Client: The target is a STAS/SEC14 domain-containing protein from Cytophagales.

Target sequence: MKLVEEKNGTLEYDPSVPCITATFTDFMPTEQFKAFLEKGLAHLIEKKKNHSRILWLADTSRHAVQPEKDIQWVAEEWNPRALKAGINHVAFVLPENVFAVRSVKGYAAKSAAKEDEMTIEFFGKIEDAKDWFRNLKPATAALR

Starting minibinder: SKYPYSNEYFAEYVVLGAQILYTFIRGVEEGYTKEELERNYRRYREELNRLYEYFKDRLTPEQREEIEEKKRLILERMEELIREQ

This is the structural model for those sequences.
């Protein structure tokens, strides 16, 4: 279900996971990049109303490198706002031929799956990221 | 916390390193000459080093060790690919 379609990226909602997939298909200048991510957060917050949790899935498998200042903005502005809104899970999809080389060492962030911390995981395929999130222990099931 | 946002910075460096290696591999697949690959290797090595210097103080000591190892593996893979040409 396509939410945003721009030249350099798309946002797609998959309620079966649930997730919003941000696909980065070409380089985005800083202002376009920030606006794209702000749209992504607005959609995450809206869709979160229908789910106990939702995944932000960043498909960076064909993506050009962002400048360091954009990465700093994501880490220090976007991620904390997402976390405060209850978006606790992020998956990155990396190019599969690169991911396989790296899998010997593991790429998982060391944070626990806690409500006040971002859980970050890496995959070589979108389908694996979706399956990972579908198979996590449900927060609502733990409450029962 | 002593290292605020360290996990987010760690993740972003992992993504950036993967993209750099992917771009190098694309050059191999597109038939770049050995000389072109060696030039690109030197350029990407400089970029990986610059990115590490930019992020390292935002990382825990353990994350810095992991990223140094990942950087080394990326560079070794590029060197291996060059030798195969």
């Amino acid at each position: 279900m396509k939410l945003v379609e721009e030249k350099n990226g798309t946002l797609e909602y998959d309620p079966s996971v649930p997730c919003i997939t941000a696909t980065f298909t070409d380089f985005m200048p800083t202002e376009q990049f920030k606006a794209f991510l702000e749209k992504g957060l607005a959609h995450l917050i809206e869709k979160k109303k229908n789910h106990s949790r939702i995944l932000w899935l960043a498909d960076t498998s064909r993506h050009a490198v962002q400048p360091e200042k954009d990465i700093q903005w994501v880490a220090e502005e976007w991620n904390p706002r997402a976390l405060k809104a209850g978006i606790n899970h992020v998956a990155f999809v990396l190019p599969e031929n690169v991911f396989a080389v790296r899998s010997v060492k593991g790429y998982a962030a060391k944070s626990a799956a806690k409500e006040d911390e971002m859980t970050i995981e890496f995959f070589g395929k979108i389908e694996d990221a979706k399956d990972w999130f579908r198979n996590l222990k449900p927060a609502t099931a733990a409450l029962r | 916390s002593k290292y605020p946002y360290s996990n987010e910075y760690f993740a972003e460096y992992v993504v950036l390193g993967a993209q750099i290696l992917y771009t190098f591999i694309r050059g191999v697949e597109e038939g770049y000459t050995k000389e072109e690959l060696e030039r690109n290797y030197r350029r990407y090595r400089e970029e990986l080093n610059r990115l590490y210097e930019y992020f390292k103080d935002r990382l825990t000591p353990e994350q810095r060790e992991e990223i140094e190892e990942k950087k080394r593996l990326i560079l070794e893979r590029m060197e291996e690919l060059i030798r195969e040409q």

Consultant: All structures and binding changes here come from computed predictions of each variant's interface, not from measurements.

Client: What does Y22→I do in the binder's first helix?

Consultant: The mutant is predicted to bind worse. Y22 rests against target P95; isoleucine keeps that contact and adds target V98, but binder A11 loses target F92. The branched side chain may seat the helix less well.

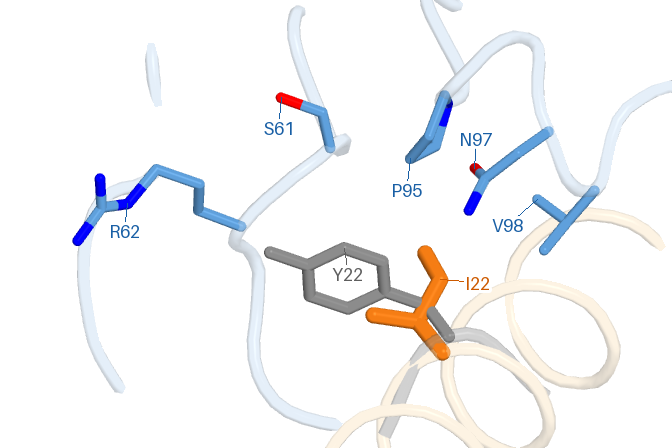
Y22→I near target P95 and V98, with the old side chain gray, the new one orange and target residues blue. Only one of the repeated predictions is pictured each time, with dashes for its possible hydrogen bonds; the text goes by what most predictions agree on, which may be fewer bonds.

Client: What about E8→D, A18→K and R58→L together?

Consultant: Predicted affinity is far lower, and no reliable pose emerges. Beforehand, binder E8 meets target A75 and N79, A18 meets target L94, and loop residue R58 grazes target Q72. A long, charged lysine may fit badly against leucine, but the edits cannot be separated.

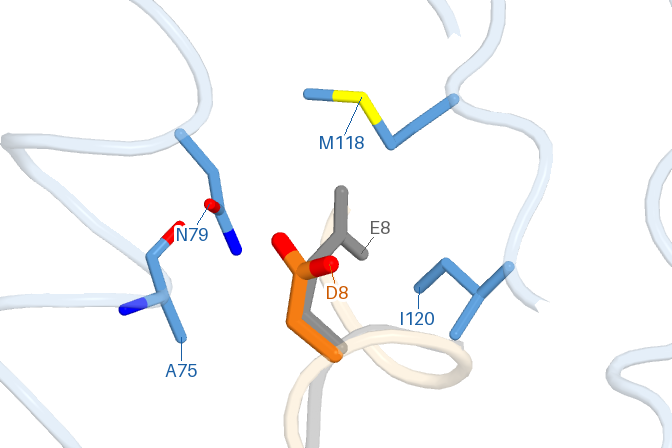
E8→D overlaid on the earlier pose, near target A75 and N79.

Client: And A18→D, Q19→S and R50→Y?

Consultant: These are predicted to impair binding severely, leaving the binder's placement uncertain. Aspartate would put a charge beside target L94, serine may be too short for Q19's hydrogen bonds to target H63, and tyrosine cannot reproduce R50's salt bridge to target E68. Any of these could matter.

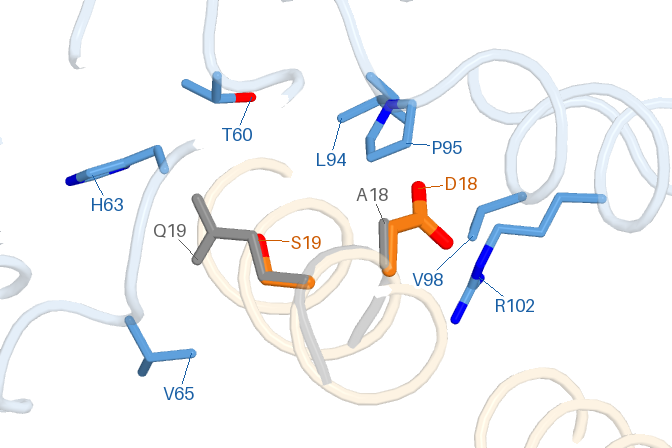
Q19→S and A18→D overlaid on the earlier pose, near target H63, V65 and L94.

Client: How does A18→Y fare alone?

Consultant: It is predicted to diminish binding, so the starting sequence remains the working design. Tyrosine trades target L94 for V98, V104 and a hydrogen bond to S103, while binder A11 loses target F92 and F122. The ring seems to gain its contacts at the expense of packing further along the helix.

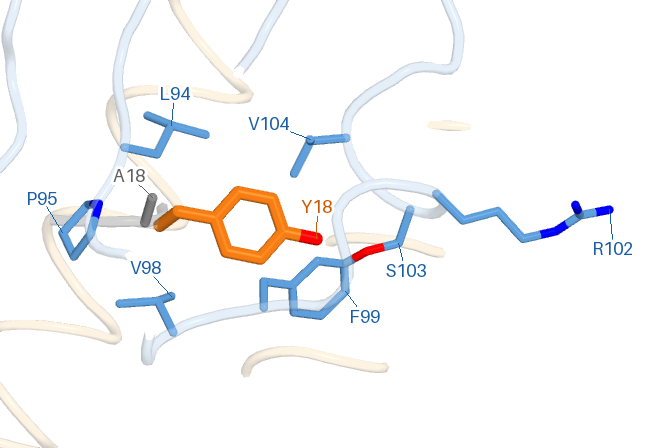
A18→Y among target L94, V98, S103 and V104.

Client: What happens with E46→R in helix 2, plus E66→Q and K70→Y in helix 3?

Consultant: This mutant is predicted to bind better and becomes the working design. Binder Q66 lies against target Y107, where E66 has no stable partner. Y70 covers target S103 and V104, whereas K70 only brushes target R102. Position 46 makes no lasting contact either way. Helix 3 plausibly widens the interface, though no single edit can take the credit.

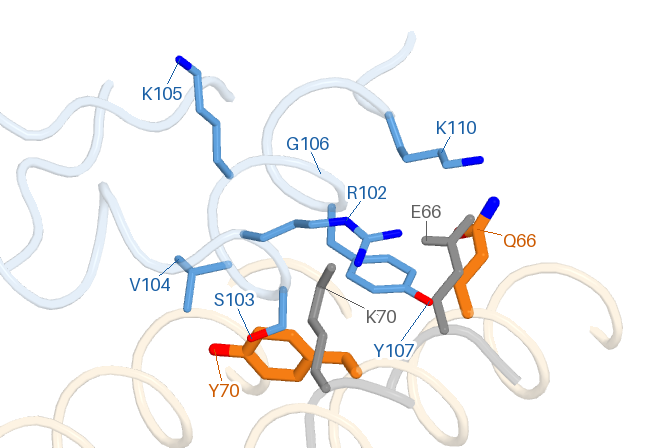
K70→Y and E66→Q near target S103, V104 and Y107.

Client: What does V15→T do in helix 1?

Consultant: Predicted affinity is lower. Valine touches target T60, F92 and L94; threonine keeps only F92 and L94, and binder Y70 loses target S103. Although the shapes are similar, a hydroxyl probably suits this greasy patch less than a methyl does.

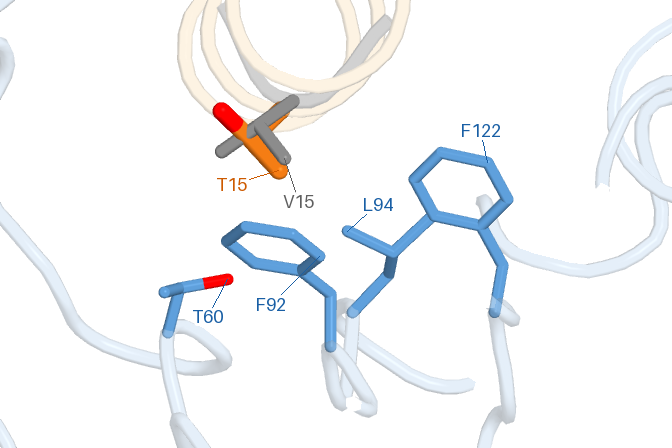
V15→T beside target T60, F92, L94 and F122.

Client: How about E12→L, R58→K and Y70→K?

Consultant: The combination is predicted to bind worse. Leucine extends position 12's contacts from target I71 to V74, A75 and F92, and K58 preserves a salt bridge to target E76. K70 hydrogen-bonds to the backbone of target S103 but lacks tyrosine's contact with V104. Losing that ring may contribute, though the other edits cloud the comparison.

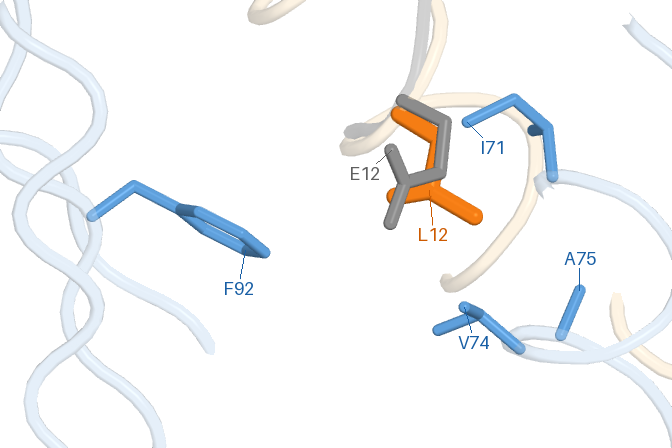
E12→L near target I71, V74, A75 and F92.

Client: What comes of Y9→N, early in helix 1?

Consultant: It is predicted to improve binding, and it joins the working design. Y9 contacts target Q72, A75 and E76, with a hydrogen bond to E76, while asparagine hardly reaches A75. Its neighbors, however, change partners: binder Y5 leaves target A75 and E76 for L83, and binder S6 and N7 engage target E117. Removing the ring may let this end of the binder settle differently.

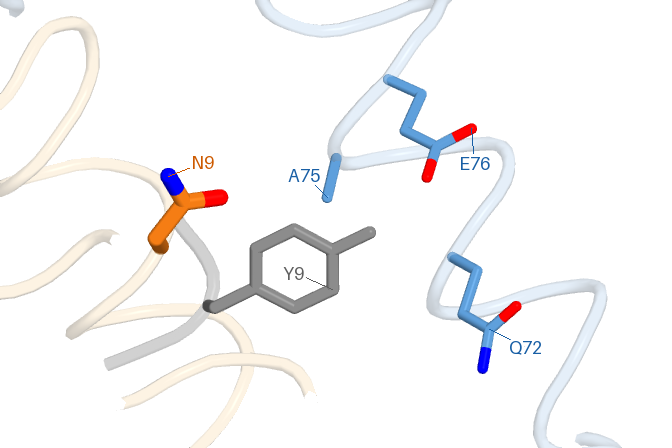
Y9→N beside target Q72, A75 and E76.

Client: And N7→D, close by?

Consultant: That edit is predicted to impair binding. Binder N7 hydrogen-bonds to target Y107, E117 and the backbone of M118. Aspartate loses those bonds and places a negative charge near E117, which also loses its bond to binder S6. The site appears to prefer a neutral hydrogen-bond donor.

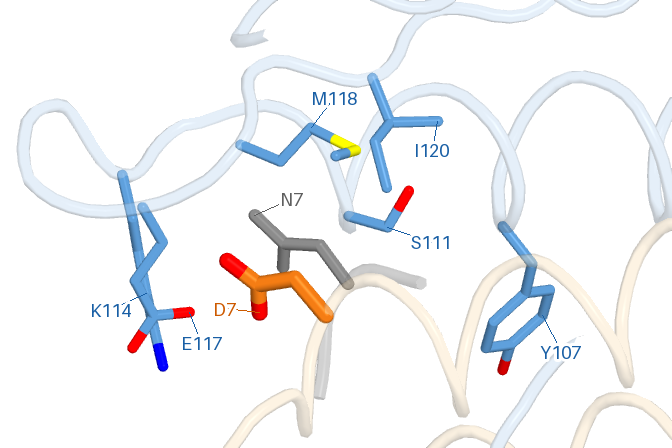
N7→D near target Y107, E117 and M118.

Client: What if E12→L comes with Y22→D and Q66→K?

Consultant: Predicted affinity is about the same, so the working design stands. L12 keeps target V74 and adds A75 but gives up E12's hydrogen bond to N79. D22 retains target P95 without Y22's contact to R62. K66 stays against target Y107 and adds a backbone hydrogen bond. Gains and losses may cancel.

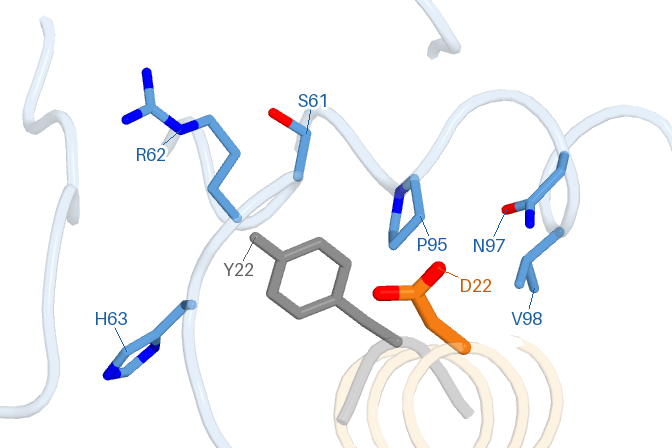
Y22→D near target R62, P95 and V98.

Client: What about N9→Y, Q19→N and E47→M?

Consultant: Predicted binding is essentially unchanged, and the edits are not kept. Y9 regains target A75 and E76, while binder S6 and N7 lose contacts with target E117. The shorter N19 loses the hydrogen bond to target H63. In helix 2, M47 removes a like charge beside target E68 and reaches V65, which might offset those losses.

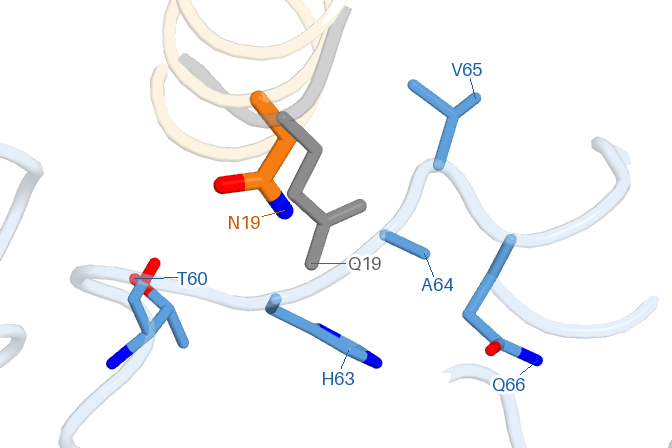
Q19→N near target T60, H63, A64 and V65.

Client: How do P4→H, A18→L and I20→W fare?

Consultant: The mutant is predicted to bind far worse, with no trustworthy pose to inspect. In the working design, loop residue P4 has no regular partner, A18 nestles against target L94 and V98, and I20 skims target V65. Crowding by the larger helix residues is a reasonable guess.

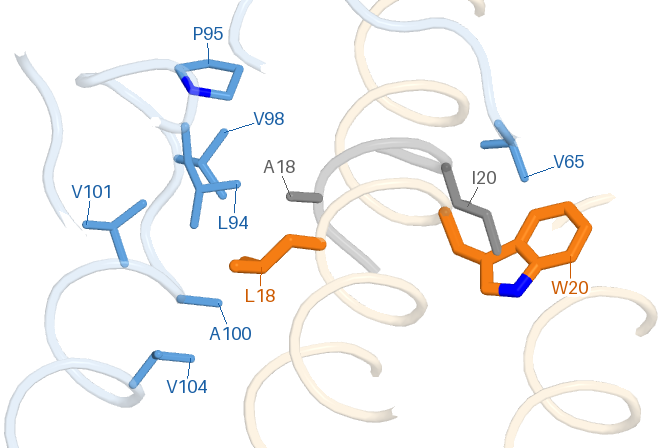
A18→L and I20→W near target V65, L94 and V98.

Client: What does A11→T do?

Consultant: It is predicted to diminish binding sharply. Threonine touches the same target residues as alanine: F92, I120 and F122. Further along, binder V14, V15 and Q19 lose target V104, T60 and V65, respectively, although helix 3 gains contacts. A bigger, more polar residue in this hydrophobic spot probably displaces helix 1.

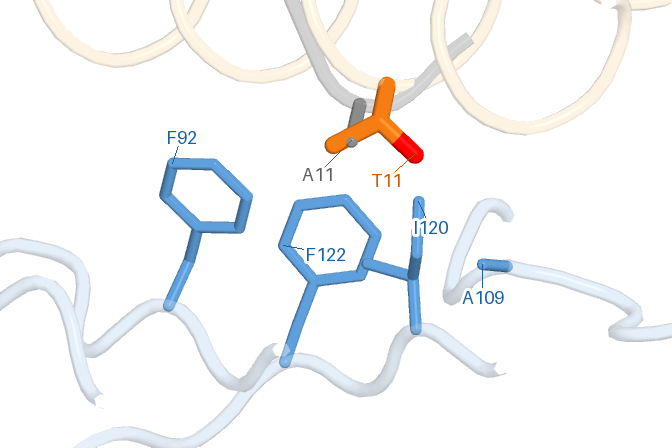
A11→T against target F92, I120 and F122.

Client: And V14→Q, L51→Y and E62→W, one in each helix?

Consultant: Predicted affinity is much lower. Q14 still meets target V104 and F122 and adds a hydrogen bond to R102. Y51 still meets target E68 and I71 and bonds to E68's backbone. Binder position 62 has no consistent contact either way. Meanwhile, binder S6, E12 and V15 lose target E117, V74 and T60, so the larger polar side chains may disturb the surrounding fit.

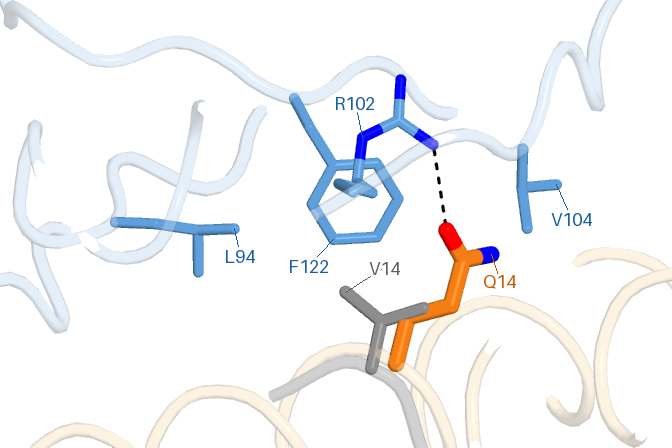
V14→Q near target R102, V104 and F122.

Client: What happens with E12→A alone?

Consultant: It is predicted to bind much worse. Glutamate lies against target V74 and hydrogen-bonds to N79; alanine touches only I71. Binder Y5 also loses target L83, and S6 and N7 lose contacts with target E117. E12 may help hold the arrangement that appears with Y9→N.

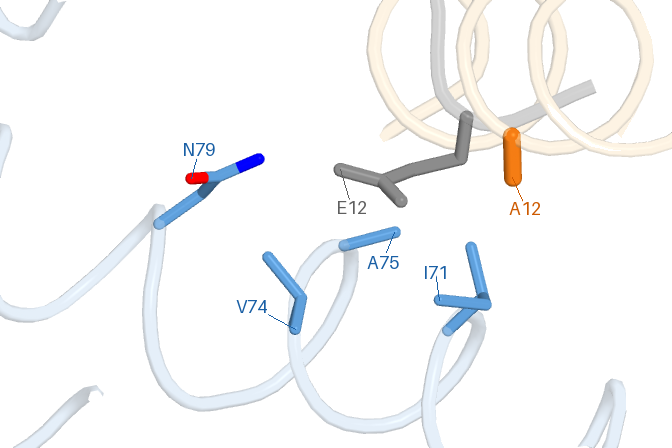
E12→A near target I71, V74 and N79.

Client: And E12→W?

Consultant: Predicted affinity again falls steeply. Tryptophan reaches target I71, V74 and F92, but the N79 bond disappears, along with the same contacts to target L83 and E117. That bond is unlikely to be the whole story, since leucine lacks it and is tolerated in one combination. A medium-sized side chain may matter too.

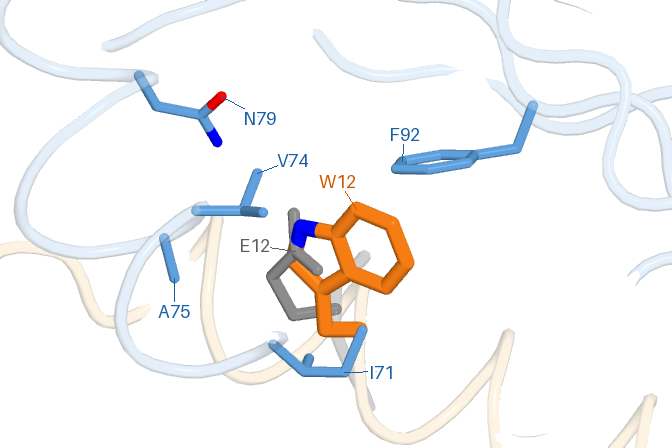
E12→W among target I71, V74, N79 and F92.

Client: What do N7→A, Y54→R and E62→D do?

Consultant: They are predicted to impair binding greatly. A7 keeps contact with target Y107 but loses the bonds to E117 and M118. In helix 2, R54 swaps tyrosine's contacts with target Q72 and E76 for a salt bridge to E68. Binder position 62 remains unengaged, and Y5 loses target P80 and L83. Losing N7 may hurt, as N7→D suggests, but its share is unclear.

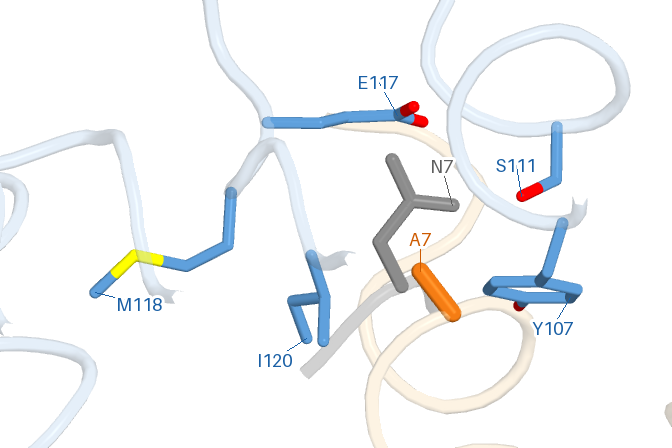
N7→A near target Y107, E117 and M118.

Client: Which design comes out best overall?

Consultant: The working design carrying Y9→N, E46→R, E66→Q and K70→Y, which is predicted to bind far better than the start and has a confidently modelled interface.

Final sequence: SKYPYSNENFAEYVVLGAQILYTFIRGVEEGYTKEELERNYRRYRRELNRLYEYFKDRLTPEQREQIEEYKRLILERMEELIREQ

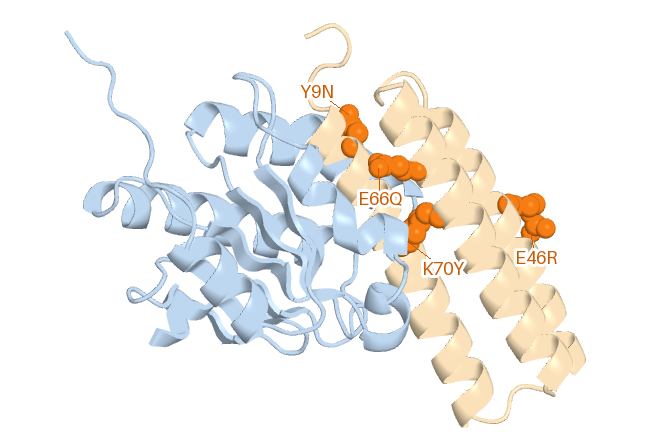
The final complex, with the target pale blue, the binder pale orange and side chains that differ from the start as orange spheres.

Client: So what does this target want from a binder?

Consultant: The predictions favor a closely seated first helix with compact, nonpolar residues. Binder A11 faces target F92, I120 and F122; V14 faces V104 and F122; V15 faces T60 and F92; and A18 faces L94 and V98.

Around that core, they favor hydrogen bonds from binder N7 to target Y107, E117 and M118, and from binder E12 to target N79. Binder Q19 bonds to target H63, though its contribution is not isolated. Single edits favor asparagine over tyrosine at binder position 9, and tyrosine over isoleucine at 22. On the flanks, binder R50 and R58 pair with target E68 and E76, Y54 meets target Q72 and E76, and Q66 and Y70 rest on target Y107 and V104.

The predictions argue against threonine at binder positions 11 or 15, bulk at 18, negative charge at 7, and very small or very large residues at 12. Extra contacts at one position seem to offer little when the rest of the helix loses its fit.